The binder covers a patch where a loop runs into a helix, next to a second helix and part of a sheet. This surface belongs to an HPF/RaiA family ribosome-associated protein from Mycoplasmoides, and the binder is an antibody Fv. Nothing here is measured: every structure and every effect on binding is a computed prediction.

Target: MTNLNLQIRWKNMDKDVLAEEYFYNKITKLLDFNFVNVDEKFKAEITYYAKSNKYKSSLSFAIKGRPDVHAKSNEYSNLQHSINELVEKTLDQLRRIKTQFKNN

Starting antibody: VH: EVQLQQSGPDLVKPGASVKISCKTSGYTFTNYIMHWVKQSHGKSLEWIGGISPEGGYLSYNQKFKDKATMTVDKSSSTGYMELRSLTSEDSAVYYCTRAPFVKRSGVDFSYWGQGTLVTVSS VL: DIQMTQTTSSLSASLGDRVTITCSASQGISNYLNWYQQKPDGTVKLLIYYASRLQSGVPSRFSGSGSGTDYSLTISNLEPEDIATYYCQQESSLPLTFGGGTKLEIK

Here is the predicted structure of the unmutated complex.
Amino acid sequence: MTNLNLQIRWKNMDKDVLAEEYFYNKITKLLDFNFVNVDEKFKAEITYYAKSNKYKSSLSFAIKGRPDVHAKSNEYSNLQHSINELVEKTLDQLRRIKTQFKNN
Amino acid sequence: EVQLQQSGPDLVKPGASVKISCKTSGYTFTNYIMHWVKQSHGKSLEWIGGISPEGGYLSYNQKFKDKATMTVDKSSSTGYMELRSLTSEDSAVYYCTRAPFVKRSGVDFSYWGQGTLVTVSS
Amino acid sequence: DIQMTQTTSSLSASLGDRVTITCSASQGISNYLNWYQQKPDGTVKLLIYYASRLQSGVPSRFSGSGSGTDYSLTISNLEPEDIATYYCQQESSLPLTFGGGTKLEIK
Repeated sequence: MTNLNLQIRWKNMDKDVLAEEYFYNKITKLLDFNFVNVDEKFKAEITYYAKSNKYKSSLSFAIKGRPDVHAKSNEYSNLQHSINELVEKTLDQLRRIKTQFKNN
Repeated sequence: EVQLQQSGPDLVKPGASVKISCKTSGYTFTNYIMHWVKQSHGKSLEWIGGISPEGGYLSYNQKFKDKATMTVDKSSSTGYMELRSLTSEDSAVYYCTRAPFVKRSGVDFSYWGQGTLVTVSS
Repeated sequence: DIQMTQTTSSLSASLGDRVTITCSASQGISNYLNWYQQKPDGTVKLLIYYASRLQSGVPSRFSGSGSGTDYSLTISNLEPEDIATYYCQQESSLPLTFGGGTKLEIK
């Protein structure tokens, strides 16, 4: 079983255990990249904006021998959509990094 | 008016499967997680899991992941839960209930179906 | 898993009484605690969320209190329609877990 160290800061909202599980499960795909270490700390923030009733999410983590990966979503009324976009943006960054590795 | 209407009671034999339906109305089906809860012995309640019609969220209580399968049909605004390899321990009342994906102001399990009695007899 | 315990399984009280039902968690749950009412016909209703917040449409004679591992539901001025079983439920961590219930009967 995967044991990611995911730490979520909940800004302007209470912790939500279903959203936390969803986030955790979505980011397990990041481990498909061999330069992403399961022992790293994955730092996330979920922000609620009361005036617009929207959410934004972000993620930061270290990878071996490279600058830290940072990603954030646009604002969405549905937090699930914010997390989906965040993960896709993160995967896009990792794919670009993978392409930079020499394949001998 | 928000309504969750469950299928009627089932009497089934050990080893068989049963599929319980939960038809919803009065709200936008895809905006909420549908949850399933088991009530054994008329007292104890156990969370089985939750499923999102939108985006494919699916979470099981580990106790039930080899027993229960939750699905949805968006076109009919209906959720389903299938219980397989039934034993007498599966005899219970099963409820569907809804919650938003993120709970902000008291909308946790605030609407429940009427319950579906499943009886497993030899 | 966080175990939720309601040590009183059944309780009798008179109309007009103040009744307190308790619930304890096997670890701190930071007020992520709900209370539900299940009527004899099986109908389930949310009463209290986040330990002390009253759900819309629930009479003000219901209140919740507590913190950490210990929580209470109080019914002031008991009414006949309050005959039910009351369950606590934590949402601090998955799986979501419920207490064993406290059946309230009116003398």

Numbering runs sequentially along each chain. Antibody residues are marked heavy-chain or light-chain, and unmarked residues are the target's. Each step is compared with the parent sequence, the best design so far.

We begin in CDR-H3, where mutating heavy-chain Phe101 to Tyr and Lys103 to Tyr gives a variant predicted to bind worse. In the parent, the phenylalanine lies against Ala19, Tyr22, Leu79 and Gln80, and the lysine's backbone hydrogen-bonds to Asp16. The variant cannot be placed reliably, so the cause is unclear. The parent stays.

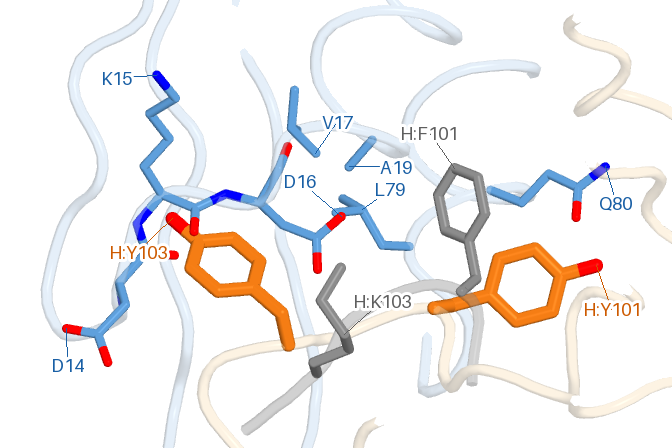
Heavy-chain Phe101 to Tyr and Lys103 to Tyr, overlaid on the parent's pose near Asp16, Ala19 and Leu79, with old side chains gray, new ones orange and target residues blue. These views use one predicted model apiece and draw its polar contacts as dashes; some don't hold up in repeat predictions, and the text doesn't count them.

The next step changes heavy-chain Glu54 to Asp, Gly55 to Leu and Ser105 to Gly, and predicted binding improves. In CDR-H2, the aspartate hydrogen-bonds to His81, which the glutamate only grazed. The leucine replaces a backbone hydrogen bond to Gln80 with packing against Tyr22 and Gln80, plausibly covering exposed helix surface. The antibody shifts, and heavy-chain Arg104 pairs backbones with Asp14. All three mutations carry forward.

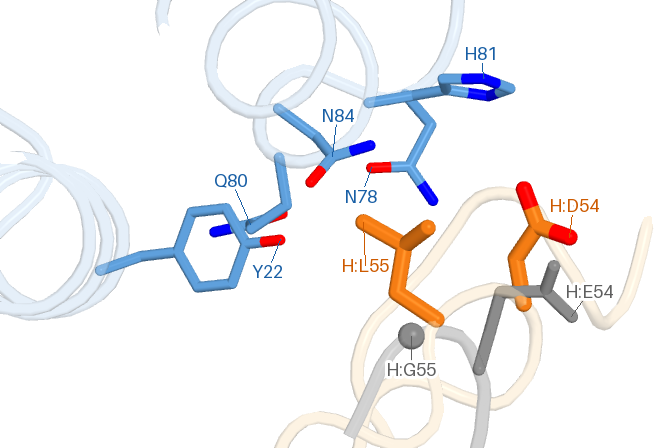
Heavy-chain Gly55 to Leu and Glu54 to Asp, with Tyr22, Gln80 and His81.

With heavy-chain Leu55 to Tyr, Tyr57 to Asn and Gly105 to Tyr, the antibody is predicted to bind far worse. No dependable pose emerges. The mutations replace both side chains resting on Tyr22, remove a hydroxyl bonded to Glu21, and add bulk beside the target's loop. Any of these might hurt, and none is kept.

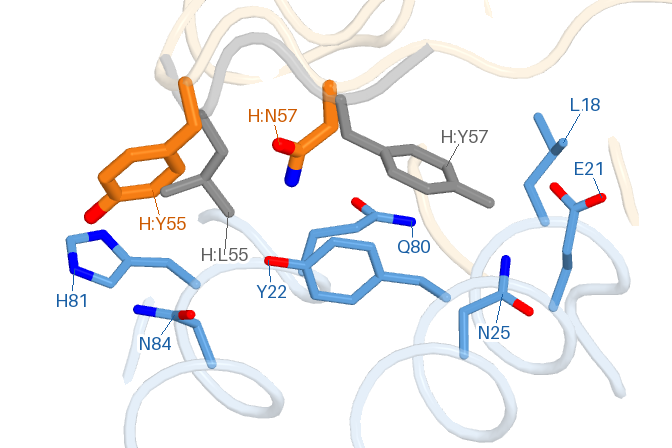
Heavy-chain Leu55 to Tyr and Tyr57 to Asn, superimposed on the parent's pose near Glu21 and Tyr22.

Heavy-chain Val107 to Asn, together with light-chain Glu91 to Ser, is predicted to bind better. The valine simply touched Leu18. The asparagine packs against Val17 and Leu18 while hydrogen-bonding to their backbone and to Asp16. An amide suits the start of a helix, where backbone groups lack partners. Heavy-chain Gly106 also pairs backbones with Lys15. The serine, like the glutamate, makes little contact, though its contribution cannot be separated. This becomes the parent.

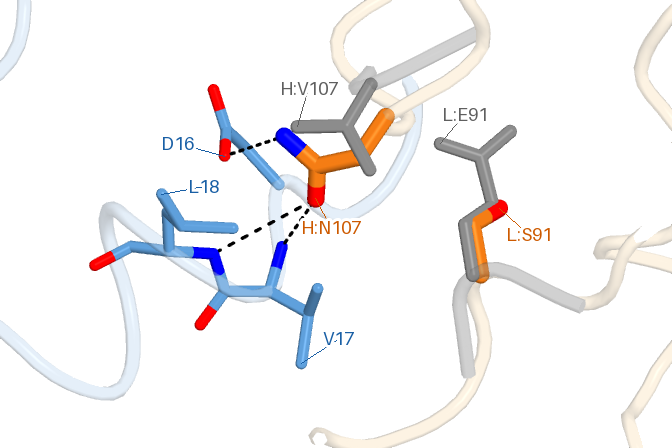
Heavy-chain Val107 to Asn and light-chain Glu91 to Ser, beside Asp16, Val17 and Leu18.

Changing heavy-chain Tyr57 to Phe and Gly106 to Arg weakens predicted binding. Without the hydroxyl, the ring loses its hydrogen bonds to Glu21 and Asn25 and, in a shifted pose, rests on Leu18 and Glu21. The arginine merely brushes Asp16, and the glycine's backbone bond to Lys15 disappears. These polar losses probably explain why the parent prevails.

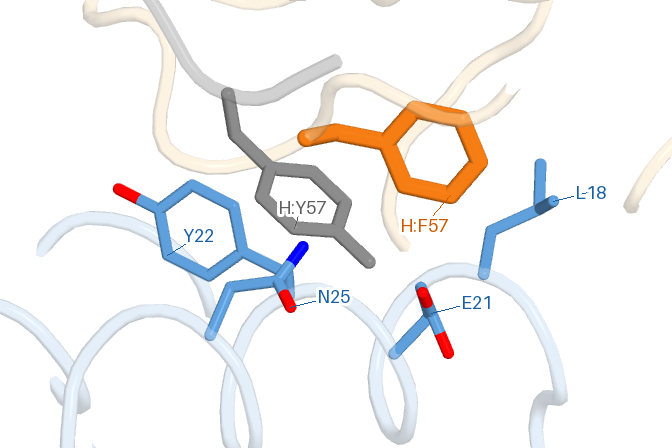
Heavy-chain Tyr57 to Phe near Glu21 and Asn25, with the parent overlaid on the new pose.

After heavy-chain Ser52 to Tyr and Lys103 to Met, the antibody is predicted to bind about as well as before. The tyrosine trades the serine's hydrogen bond to Gln80 for one to Asp16 and touches Leu18. The methionine extends the lysine's packing on Tyr48 to Asn53 and Tyr55. Added contact need not bring a gain, and the parent remains.

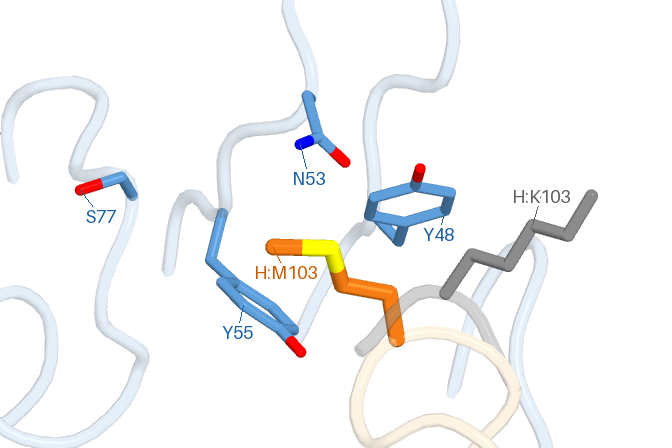
Heavy-chain Lys103 to Met, with Tyr48, Asn53 and Tyr55.

Combining heavy-chain Ser52 to Arg and Leu55 to Phe with light-chain Arg53 to Ile gives much worse predicted binding. The new arginine forms a salt bridge with Asp16, and the phenylalanine keeps the leucine's partners. However, the isoleucine in CDR-L2 gives up a salt bridge with Asp14, and backbone bonds from CDR-H3 to Lys15 and Tyr55 vanish. The losses apparently dominate, and the variant is dropped.

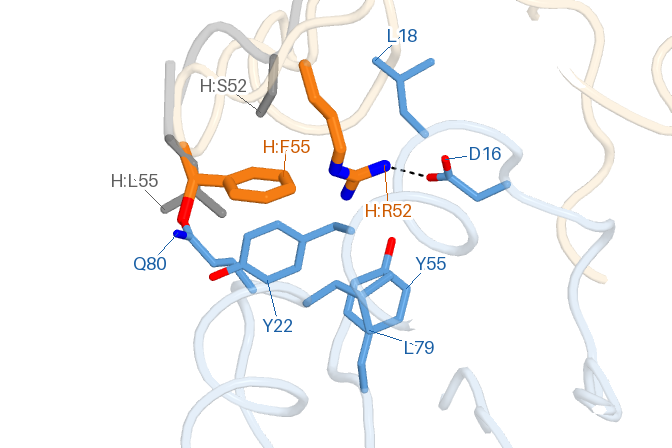
Heavy-chain Leu55 to Phe and Ser52 to Arg near Asp16, Tyr22 and Gln80, with the parent overlaid on the new pose.

Heavy-chain Phe101 to Val and Val102 to Lys, plus light-chain Arg53 to Asn, leave predicted binding essentially unchanged. Neither residue at heavy-chain position 101 has a lasting contact in this pose. The lysine retains contacts with Tyr48 and Tyr55 and reaches the backbone of Asn53 and Ser77, perhaps offsetting the lost salt bridge to Asp14. That bridge is therefore dispensable in this combination. We keep the parent.

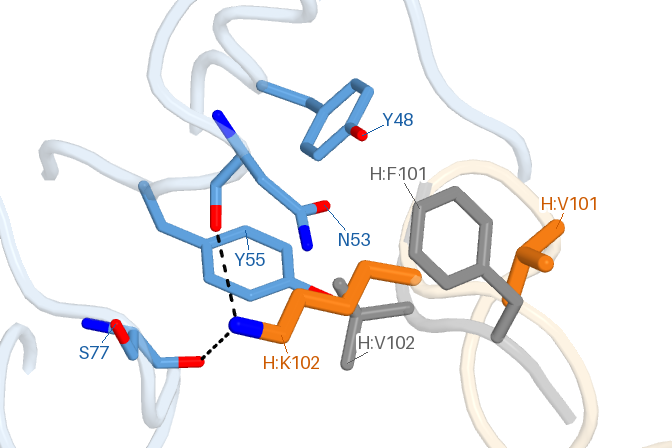
Heavy-chain Val102 to Lys and Phe101 to Val, with Tyr48, Asn53, Tyr55 and Ser77.

When heavy-chain Phe101 to Val is paired with Ala99 to Gly, the antibody is predicted to bind better. Neither position holds a steady contact before or after, and CDR-H2 even loses hydrogen bonds to Gln80 and Asn25. The contacts do not explain the gain, though smaller residues may let CDR-H3 settle more easily. Both mutations are adopted.

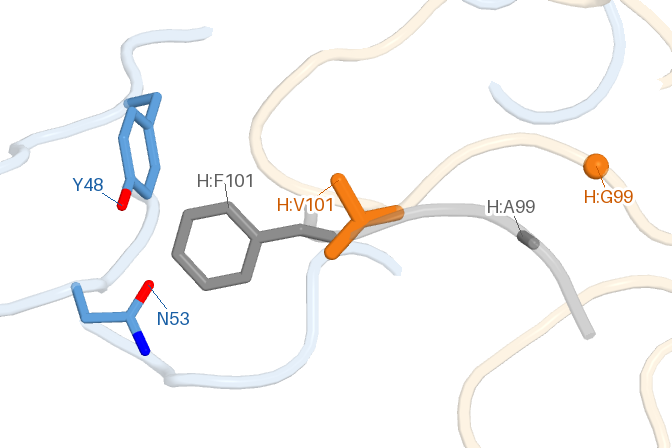
Heavy-chain Phe101 to Val and Ala99 to Gly, shown with Tyr48 and Asn53.

Predicted binding falls sharply with heavy-chain Gly105 to Asp and light-chain Ser92 to Trp. The tryptophan in CDR-L3 preserves the serine's backbone bond to Lys15 and adds packing there. The aspartate, however, leaves the glycine's place by the target's loop, and the flanking backbone bonds to Asp14 and Lys15 break. CDR-H3 may need a small, flexible residue here. The parent stands.

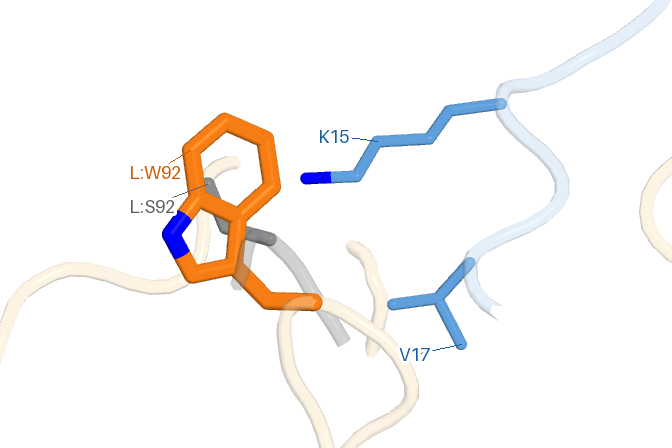
Light-chain Ser92 to Trp, beside Lys15 and Val17.

A variant with heavy-chain Tyr57 to Trp and light-chain Arg53 to Leu is predicted to bind far worse. Tryptophan still lies against Tyr22 but loses the tyrosine's hydrogen bonds to Glu21 and the helix backbone. Leucine cannot pair with Asp14. Giving up polar contacts on both chains is the likely cost, and neither mutation is retained.

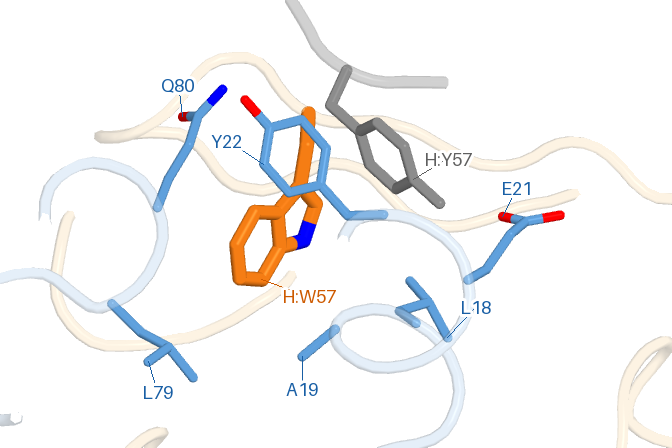
Heavy-chain Tyr57 to Trp, with Leu18, Glu21 and Tyr22.

Mutating light-chain Arg53 to Tyr and Leu94 to Tyr also makes predicted binding much worse. The parent uses these side chains to pair with Asp14 and to pack against Val17 and Glu21. Lost charge or crowding could be responsible, but the variant's placement is too uncertain to tell. The parent is unchanged.

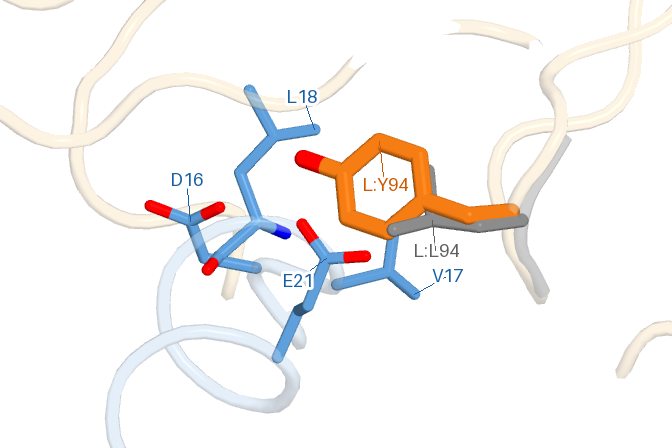
Light-chain Leu94 to Tyr, superimposed on the parent's pose near Val17 and Glu21.

Heavy-chain Ile33 to Val and Leu58 to Ala yield a design predicted to bind better. The valine in CDR-H1 largely withdraws from Leu18, and the alanine gives up a faint touch on Glu21. Meanwhile, heavy-chain Leu55 gains packing on Ala19 and a backbone bond to Gln80, and heavy-chain Asp54 a backbone bond to Asn78. Trimming may let CDR-H2 sit closer. This is the new parent.

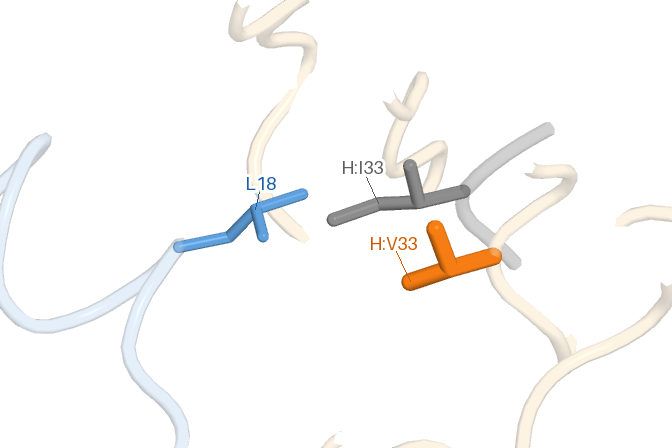
Heavy-chain Ile33 to Val, beside Leu18.

Returning heavy-chain Asp54 to Glu while changing heavy-chain Asn107 to Ser is predicted to make binding worse. The glutamate exchanges a backbone bond to Asn78 for packing there and a hydrogen bond to His81. The serine, perhaps too short, keeps none of the asparagine's hold on Asp16 and Val17. Both mutations are discarded.

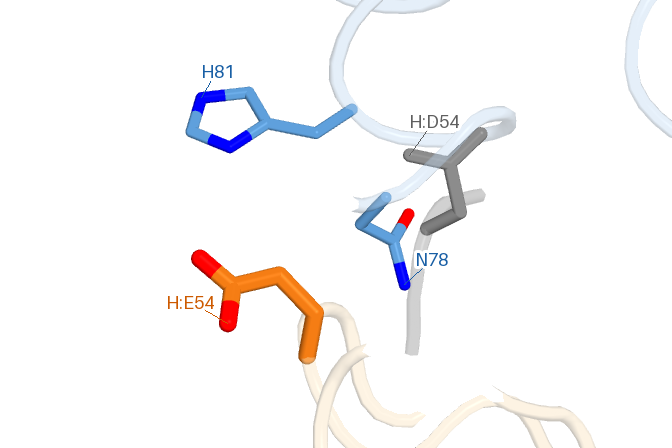
Heavy-chain Asp54 to Glu near Asn78 and His81, with the parent overlaid on the new pose.

With heavy-chain Arg104 to Ile and Asn107 to Ile, predicted binding is far worse, and no trustworthy pose is found. Isoleucine cannot reproduce the amide's hydrogen bonds to Asp16 and Val17, and its branching might disturb the backbone pairing that the arginine makes with Asp14. The parent is retained.

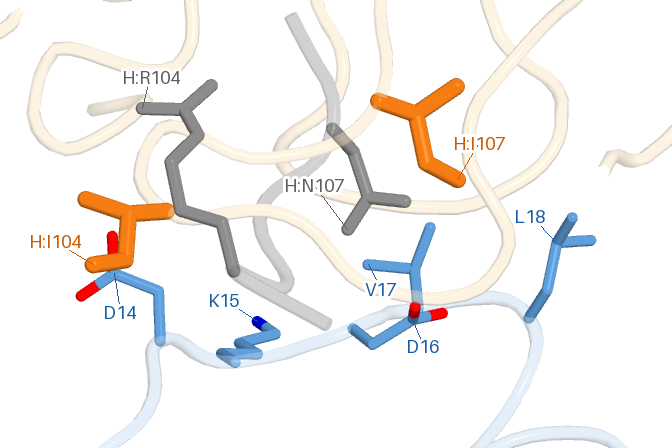
Heavy-chain Asn107 to Ile and Arg104 to Ile, overlaid on the parent's pose near Asp14, Asp16 and Val17.

The best design is thus the one completed by heavy-chain Ile33 to Val and Leu58 to Ala. It also carries heavy-chain Asp54, Leu55, Gly99, Val101, Gly105 and Asn107, and light-chain Ser91. Its modelled interface is confident, and it is predicted to bind far better than the starting antibody.

Final antibody: VH: EVQLQQSGPDLVKPGASVKISCKTSGYTFTNYVMHWVKQSHGKSLEWIGGISPDLGYASYNQKFKDKATMTVDKSSSTGYMELRSLTSEDSAVYYCTRGPVVKRGGNDFSYWGQGTLVTVSS VL: DIQMTQTTSSLSASLGDRVTITCSASQGISNYLNWYQQKPDGTVKLLIYYASRLQSGVPSRFSGSGSGTDYSLTISNLEPEDIATYYCQQSSSLPLTFGGGTKLEIK

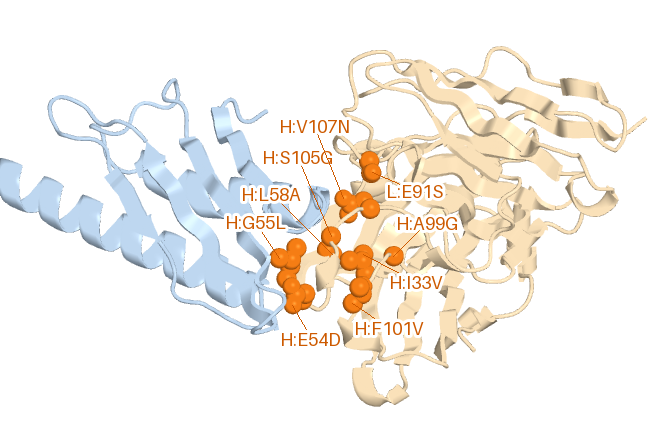
The final complex, with the target pale blue, the antibody pale orange and side chains that differ from the start as orange spheres.

Because the mutations come in groups, the lessons for individual positions are inferences. Along the loop and helix start, from Asp14 to Val17, the predictions favor hydrogen bonding: backbone pairing through heavy-chain Arg104 and Gly106, glycine between them, and an amide at heavy-chain position 107. Light-chain Tyr32 and Ser92 hold Lys15, while light-chain Arg53 supplies a charge for Asp14.

On the helices, they favor leucine at heavy-chain position 55 against Leu18, Ala19, Tyr22 and Leu79, and leucine at light-chain position 94 against Val17. Heavy-chain Tyr57 provides both a ring for Tyr22 and a hydroxyl for Glu21 and Asn25. Smaller residues are favored at heavy-chain positions 33, 58, 99 and 101, while heavy-chain positions 102 and 103, facing the sheet, tolerate some variation.

The predictions argue against losing the hydroxyl of heavy-chain Tyr57 or the amide of heavy-chain Asn107, replacing the glycines at heavy-chain positions 105 and 106, or putting a hydrophobic side chain at light-chain position 53.